A binder for this site on the DUF2642 domain-containing protein from Bacillus faces a problem of mixed chemistry. The surface, built mostly from strands, offers valine, isoleucine and alanine side chains alongside glutamates and arginines. A partner has to cover the nonpolar groups while accommodating charges that are costly to take out of water.

The target sequence is: MGNFEGRRRLDGLREGDRINVFSGGDQIDGTGVFIRVEDGFLIWVDAAANINVTSLDVISVRRVV

The starting binder is a nanobody (VHH): QVQLQESGGGLVQAGGSLRLSCAASGSTSSIIYVGWYRQAPGKEREFVAAIFSSGVLTYRDSVKGRFTISRDNAKNTVYLQMNSLKPEDTAVYYCAALTRLRGRFSIYWGQGTQVTVSS

Predicted starting complex, target first:
């Protein structure tokens, strides 16, 4: 399933928010830090400080409060 | 290419303070994020604090109110002021820099500095 009429984005997330990222119901790569959304991709740094560029089409993202 | 060098670690009694430095050299204008991470023996590396080029700060909950991250742009150095240190803060502390250049993201690491908090 691709983008249909515009870019996907994650309302309510701001640079620096701590986030959990899930694929297929499983959390991936631990709690990370949100950088931004760019062209339908989540840009974030995981718990091990690896850069991740992950398609929003295949994940769910939850801000850590 | 960015090179990072941590310094300021050492041995301190519980309740004491240390100030870590992360000095950056090379293509430093491309840095958008500098984070501090730590790893204790037998444990996974964990996030401590970060500062964005925008000025946004992020902290791990367990260090909020005790640690302060700051930056001196003229020296290309990020500091981590660690107050009210506890034995559980004992770890090797690493800084990592996220760069963005010509649309490419990269991560660079320092070699680490040991912090030991005795009770």

Residues are numbered sequentially along each chain, not by an antibody scheme. All structures here are computed, as is every verdict on whether a substitution strengthens, weakens or maintains binding; none is measured.

## Step 1: Phe105Tyr

With Phe105Tyr, in the binder's CDR3 loop, computed binding goes up relative to the starting design. The phenylalanine rests against the target's Ile43 and Ile51. Tyrosine keeps both contacts and adds a hydrogen bond to target Glu38. The gain probably comes from placing a hydroxyl where nonpolar surface meets a carboxylate. This variant becomes the running best.

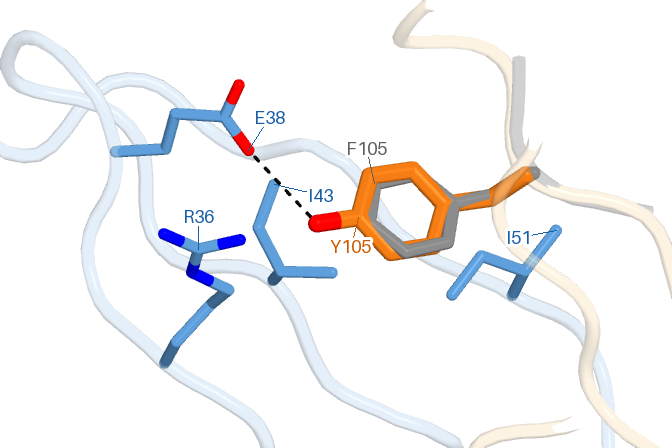
Phe105Tyr, with the old side chain in gray, the new one in orange, and target Arg36, Glu38, Ile43 and Ile51 in blue. These views use one predicted model apiece and draw its polar contacts as dashes; a bond that most other predictions lack is treated as absent in the text.

## Step 2: Arg100His

Arg100His, also in CDR3, leaves computed binding about level. The arginine forms a salt bridge with target Glu38 but lies near the like charge of target Arg36. Histidine loses the bridge and only grazes Arg36. An attraction and a repulsion disappear together, and the two effects may roughly cancel. The running best keeps Arg100.

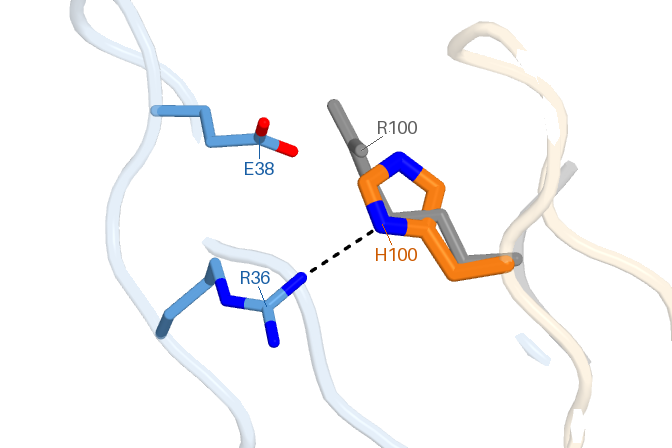
Arg100His beside the target's Arg36 and Glu38.

## Step 3: Tyr105Leu

Computed binding goes down with Tyr105Leu. Leucine still meets target Ile51, but it lacks the tyrosine's contact with Ile43 and its hydrogen bond to Glu38. A new contact between binder Arg100 and target Arg36 does not make up the difference. Nonpolar character alone seems insufficient at this CDR3 position, and Tyr105 stays.

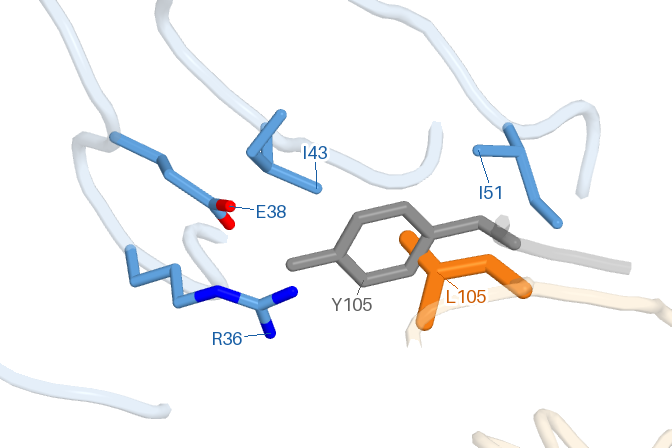
Tyr105Leu with target Arg36, Glu38, Ile43 and Ile51.

## Step 4: Phe52His

The CDR2 substitution Phe52His lowers computed binding. Phenylalanine spans the target's Glu15, Gly16, Val33 and Ile35. Histidine keeps Glu15 and Gly16, even hydrogen bonding to the glutamate, but lets go of Val33 and Ile35, while binder Tyr33 picks up target Ile35 and Val45. The new bond may not repay the cost of taking a polar ring out of water. Phe52 is retained.

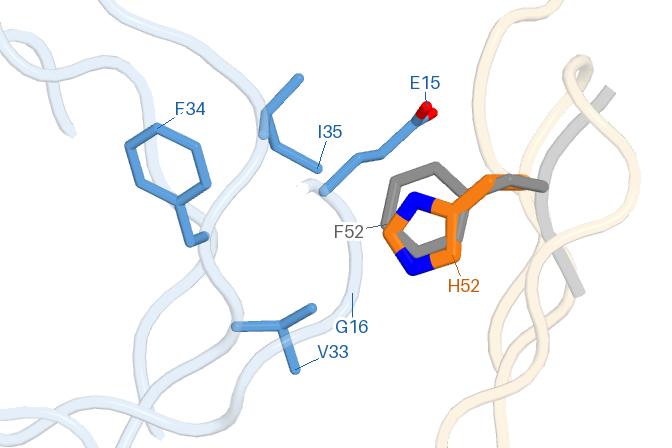
Phe52His near target Glu15, Gly16, Val33, Phe34 and Ile35.

## Step 5: Ser54Thr

After Ser54Thr, in CDR2, computed binding is essentially unchanged. Both residues hydrogen bond to Glu15, in a loop of the target, and threonine also leans against it. The hydroxyl is conserved, and the extra methyl group appears to add little against so polar a neighbor. The running best keeps its serine.

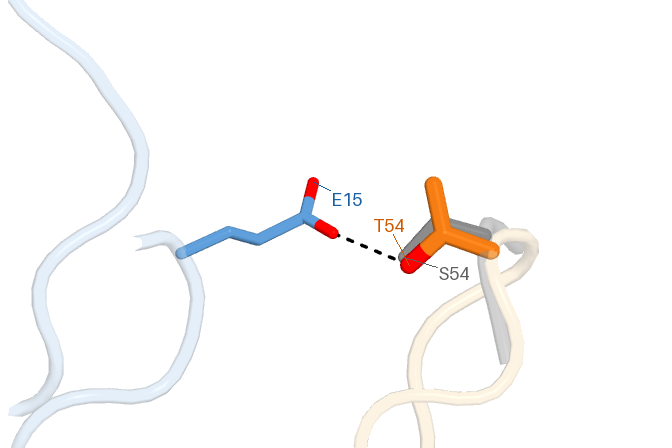
Ser54Thr next to the target's Glu15.

## Step 6: Phe52Leu

Computed binding holds about steady with Phe52Leu. Like histidine, leucine touches target Glu15 and Gly16 and gives up Val33 and Ile35. Nearby, binder Tyr33 gains target Val45, and binder Thr58 trades target Arg18 for Val33. Since leucine loses the same contacts as histidine without the penalty, polarity is the likelier cause of histidine's decline. Phe52 remains in place.

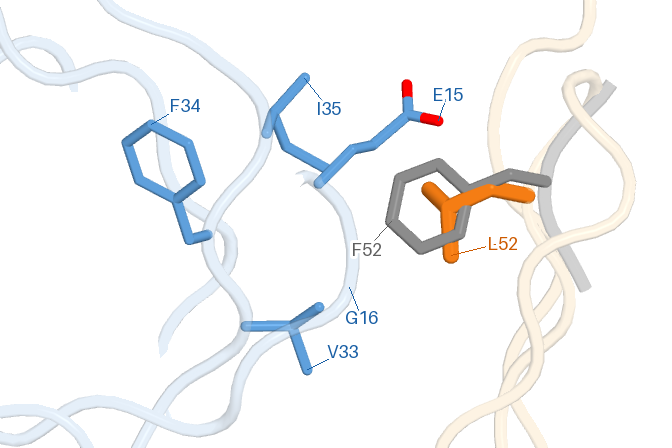
Phe52Leu with target Glu15, Gly16, Val33, Phe34 and Ile35.

## Step 7: Val34Ile

Val34Ile, in CDR1, sends computed binding up. Neither side chain has a lasting contact with the target, so the effect is presumably indirect. The adjacent binder residue, Tyr33, moves from target Val33 to Ile35, and binder Leu98 gains target Val45. The larger side chain may adjust the nanobody's own packing and thereby the way it presents these residues. Ile34 joins Tyr105 in the running best.

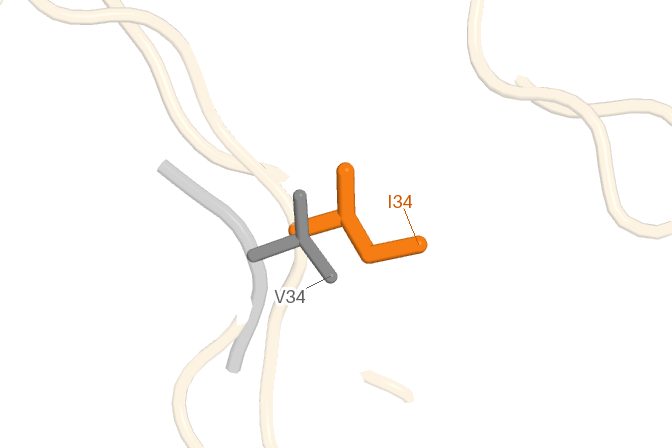
Val34Ile, with no target residue close enough to be drawn.

## Step 8: Thr58Tyr

With Thr58Tyr, in CDR2, computed binding goes down steeply. Threonine hydrogen bonds to the backbone of target Gly16 and fits against both Gly16 and Arg18. The tyrosine variant cannot be placed reliably on the target, so its contacts are unknown. A bond from so short a side chain to the backbone implies a close approach, which plausibly leaves no room for a ring. Thr58 stays.

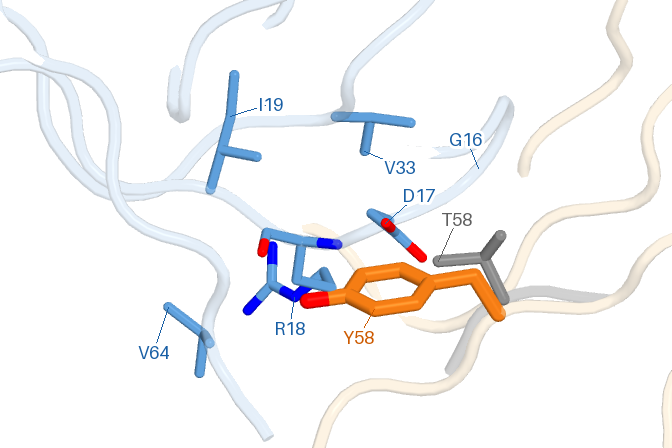
Thr58Tyr, laid onto the earlier design's pose, with target Gly16, Asp17, Arg18, Ile19, Val33 and Val64.

## Step 9: Leu98Met

Leu98Met, in CDR3, brings computed binding down. Both side chains lie against the target's Ile35, Val45 and Ile51, so the direct contacts do not explain the result. Elsewhere, binder Ile107 gains target Ala49 and binder Tyr33 loses target Ile35. Branched leucine may fill this space better than the more flexible methionine, and the running best keeps it.

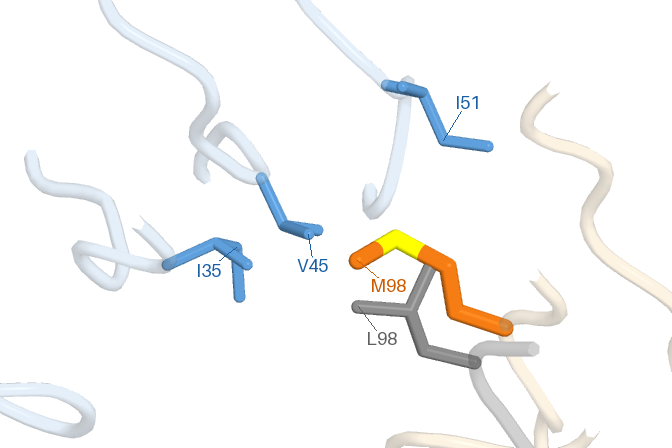
Leu98Met among target Ile35, Val45 and Ile51.

## Step 10: Ile32Arg

Computed binding drops sharply with the CDR1 substitution Ile32Arg. Either residue merely brushes target Glu15, and the arginine forms no salt bridge with it. The one contact lost is the hydrogen bond from binder Tyr105 to target Glu38. That hints at a disturbance of the binder's loops, although the contacts do not fully account for so large a fall. Ile32 is retained.

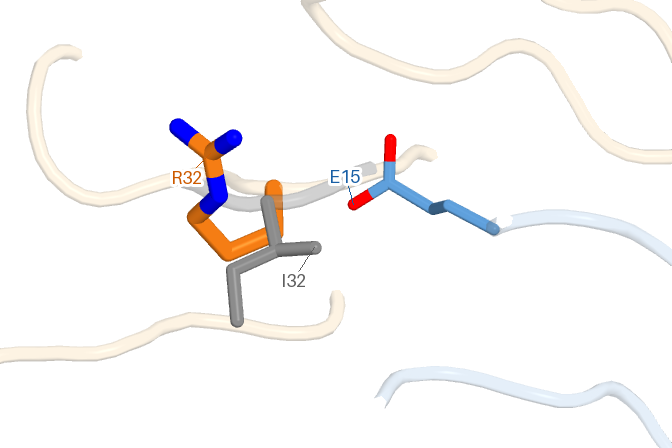
Ile32Arg near the target's Glu15.

## Step 11: Arg100Asp

When Arg100Asp reverses a charge in CDR3, computed binding goes down. The salt bridge switches from target Glu38 to target Arg36, which also gains a hydrogen bond from binder Tyr105, while binder Leu98 loses target Val45. That lost packing, or a carboxylate placed near Glu38, may outweigh the new polar contacts. The charge explanation would fit the tolerance of largely neutral histidine here. Arg100 stays.

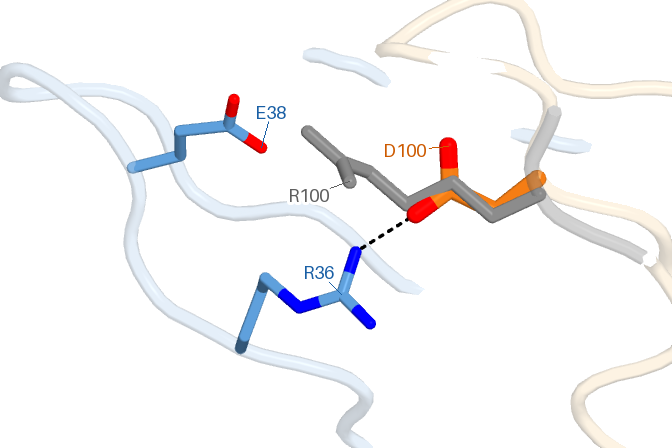
Arg100Asp with target Arg36 and Glu38.

## Step 12: Thr58Ile

Thr58Ile takes computed binding down by a wide margin. Isoleucine touches target Gly16 and Val33, but it leaves Arg18 and has no hydroxyl for the Gly16 backbone. Binder Phe47 also loses target Val33, and binder Tyr105 its bond to target Glu38. Taken with the tyrosine result, this suggests that the position needs a hydroxyl on a short side chain. The running best keeps Thr58.

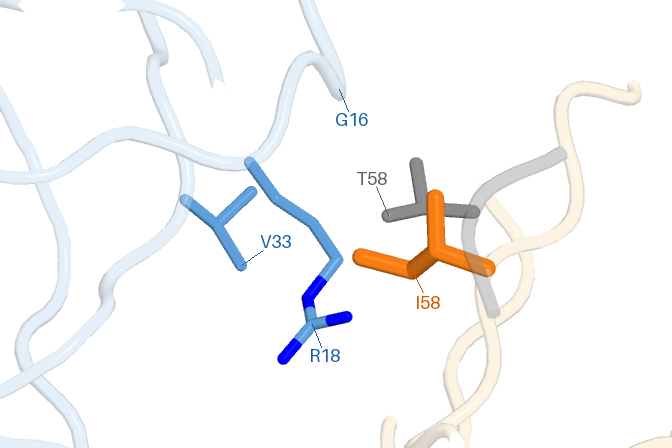
Thr58Ile beside target Gly16, Arg18 and Val33.

## Step 13: Tyr33Ile

In CDR1, Tyr33Ile causes a large fall in computed binding. Isoleucine meets target Ile35 just as tyrosine does, but binder Thr58 loses its contact with target Arg18, and binder Leu98 parts from target Val45. The broad aromatic ring may help to seat the surrounding interface in a way that a branched aliphatic group cannot. Tyr33 remains.

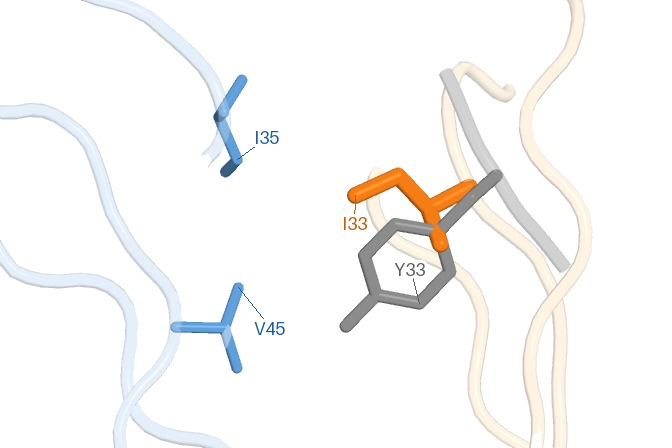
Tyr33Ile with target Ile35 and Val45.

## Step 14: Ile107Met

Computed binding goes up with Ile107Met, in CDR3. Isoleucine reaches only Ile51 of the target, whereas methionine reaches Val45 as well. The longer, unbranched chain probably covers more of the nonpolar strand surface. The contrast with binder position 98, where methionine finds no new partner, suggests that its flexibility pays when there is more surface within reach. Met107 enters the running best.

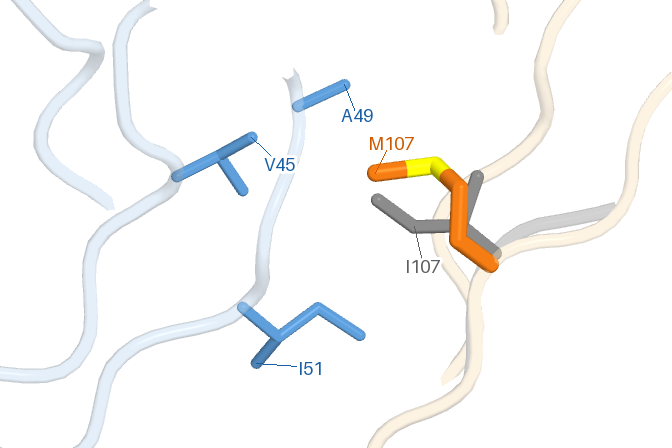
Ile107Met near target Val45, Ala49 and Ile51.

## Step 15: Arg102Gly

Arg102Gly makes no appreciable difference to computed binding. This CDR3 position has no persistent contact with the target before or after. Removing the whole side chain and its charge is tolerated, which suggests that even a residue within a binding loop can contribute little to recognition. The substitution is not carried forward.

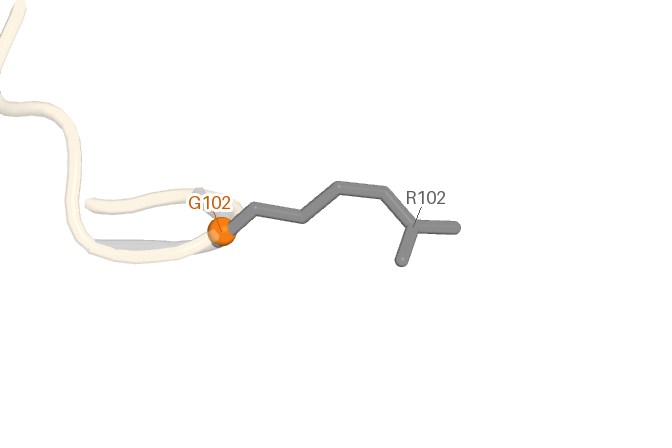
Arg102Gly, with no target residue near enough to be shown.

## Step 16: Phe52Trp

With Phe52Trp, computed binding goes far down. Tryptophan touches the same target residues as phenylalanine: Glu15, Gly16, Val33 and Ile35. Around it, binder Tyr33 loses target Ile35, binder Tyr105 gains it, and binder Met107 loses target Ile51. The larger ring seems to keep its own contacts at the expense of the overall fit. Phe52 stays.

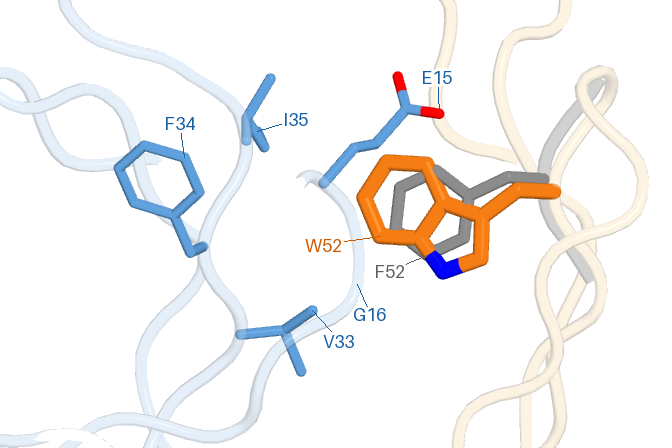
Phe52Trp beside target Glu15, Gly16, Val33, Phe34 and Ile35.

## Step 17: Phe52Lys

Phe52Lys drives computed binding down severely. Modelling gives no dependable arrangement of the complex, so no new contacts can be described. Although lysine could in principle pair with target Glu15, the phenylalanine it replaces also lies against target Val33 and Ile35. Burying a charge there is probably costly, in line with the milder penalty for histidine. The running best is unchanged.

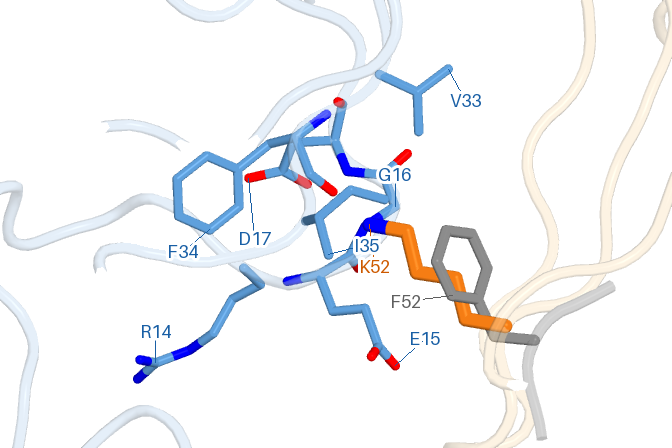
Phe52Lys, laid onto the earlier design's pose, with target Arg14, Glu15, Gly16, Asp17, Val33, Phe34 and Ile35.

## Step 18: Tyr33Phe

Computed binding stays much the same with Tyr33Phe. In the running best, the tyrosine lies against target Ile35 and Val45, and phenylalanine does likewise. Set beside the heavy loss with isoleucine, this points to the ring as the useful feature and the hydroxyl as dispensable. Tyr33 is kept.

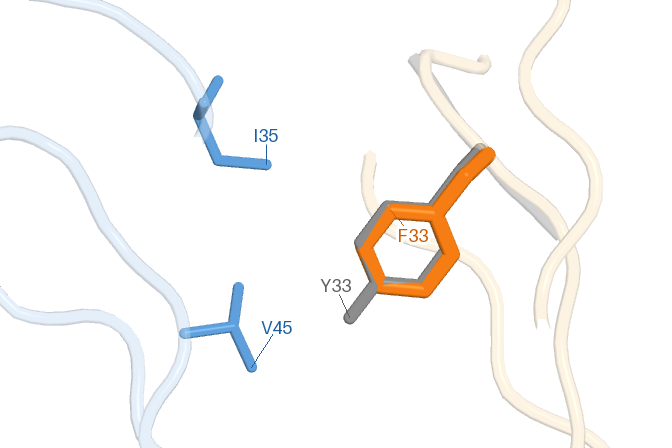
Tyr33Phe next to target Ile35 and Val45.

## What the target asks of a binder

The best design overall combines Val34Ile, Phe105Tyr and Ile107Met. Its computed binding is far above that of the starting design, and its interface is predicted with confidence.

Its sequence is: QVQLQESGGGLVQAGGSLRLSCAASGSTSSIIYIGWYRQAPGKEREFVAAIFSSGVLTYRDSVKGRFTISRDNAKNTVYLQMNSLKPEDTAVYYCAALTRLRGRYSMYWGQGTQVTVSS

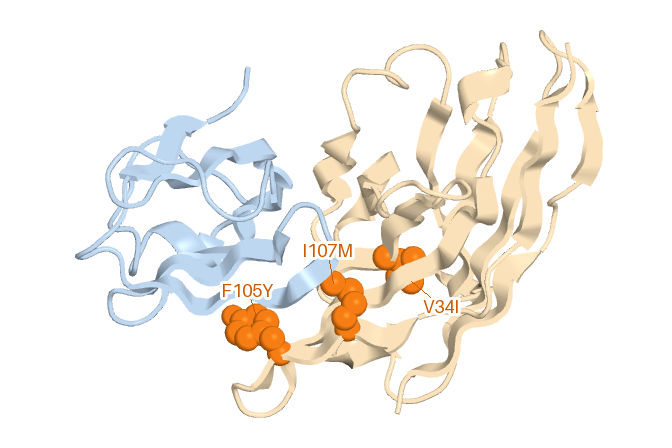
The whole final complex, with the target in pale blue, the binder in pale orange, and the side chains that differ from the start as orange spheres.

The predictions favor a closely fitted nonpolar cover for the target's Val33, Ile35, Ile43, Val45 and Ile51. On the binder, this means an aromatic ring at position 33, leucine at 98, the reach of methionine at 107, and a moderately sized nonpolar residue, phenylalanine or leucine, at 52. Isoleucine is preferred at 32 and 34, apparently for indirect reasons. The binder's framework residues Tyr37, Phe47 and Trp109 also touch the target, but their preferences are untested.

For the polar groups, the predictions favor well-placed hydroxyls: binder Thr58 for the backbone of target Gly16, and binder Tyr105 for target Glu38. Serine and threonine at binder position 54 serve target Glu15 about equally. Binder Arg100 can give way to histidine, and Arg102 to glycine, with little computed effect.

The binder features to avoid, on these predictions, are a polar, charged or oversized side chain at 52, a bulky or purely nonpolar one at 58, and an aliphatic replacement for the ring at 33 or 105. Arginine at 32, methionine at 98 and aspartate at 100 are also disfavored. A new hydrogen bond or salt bridge appears to help only when the nonpolar packing around it is preserved.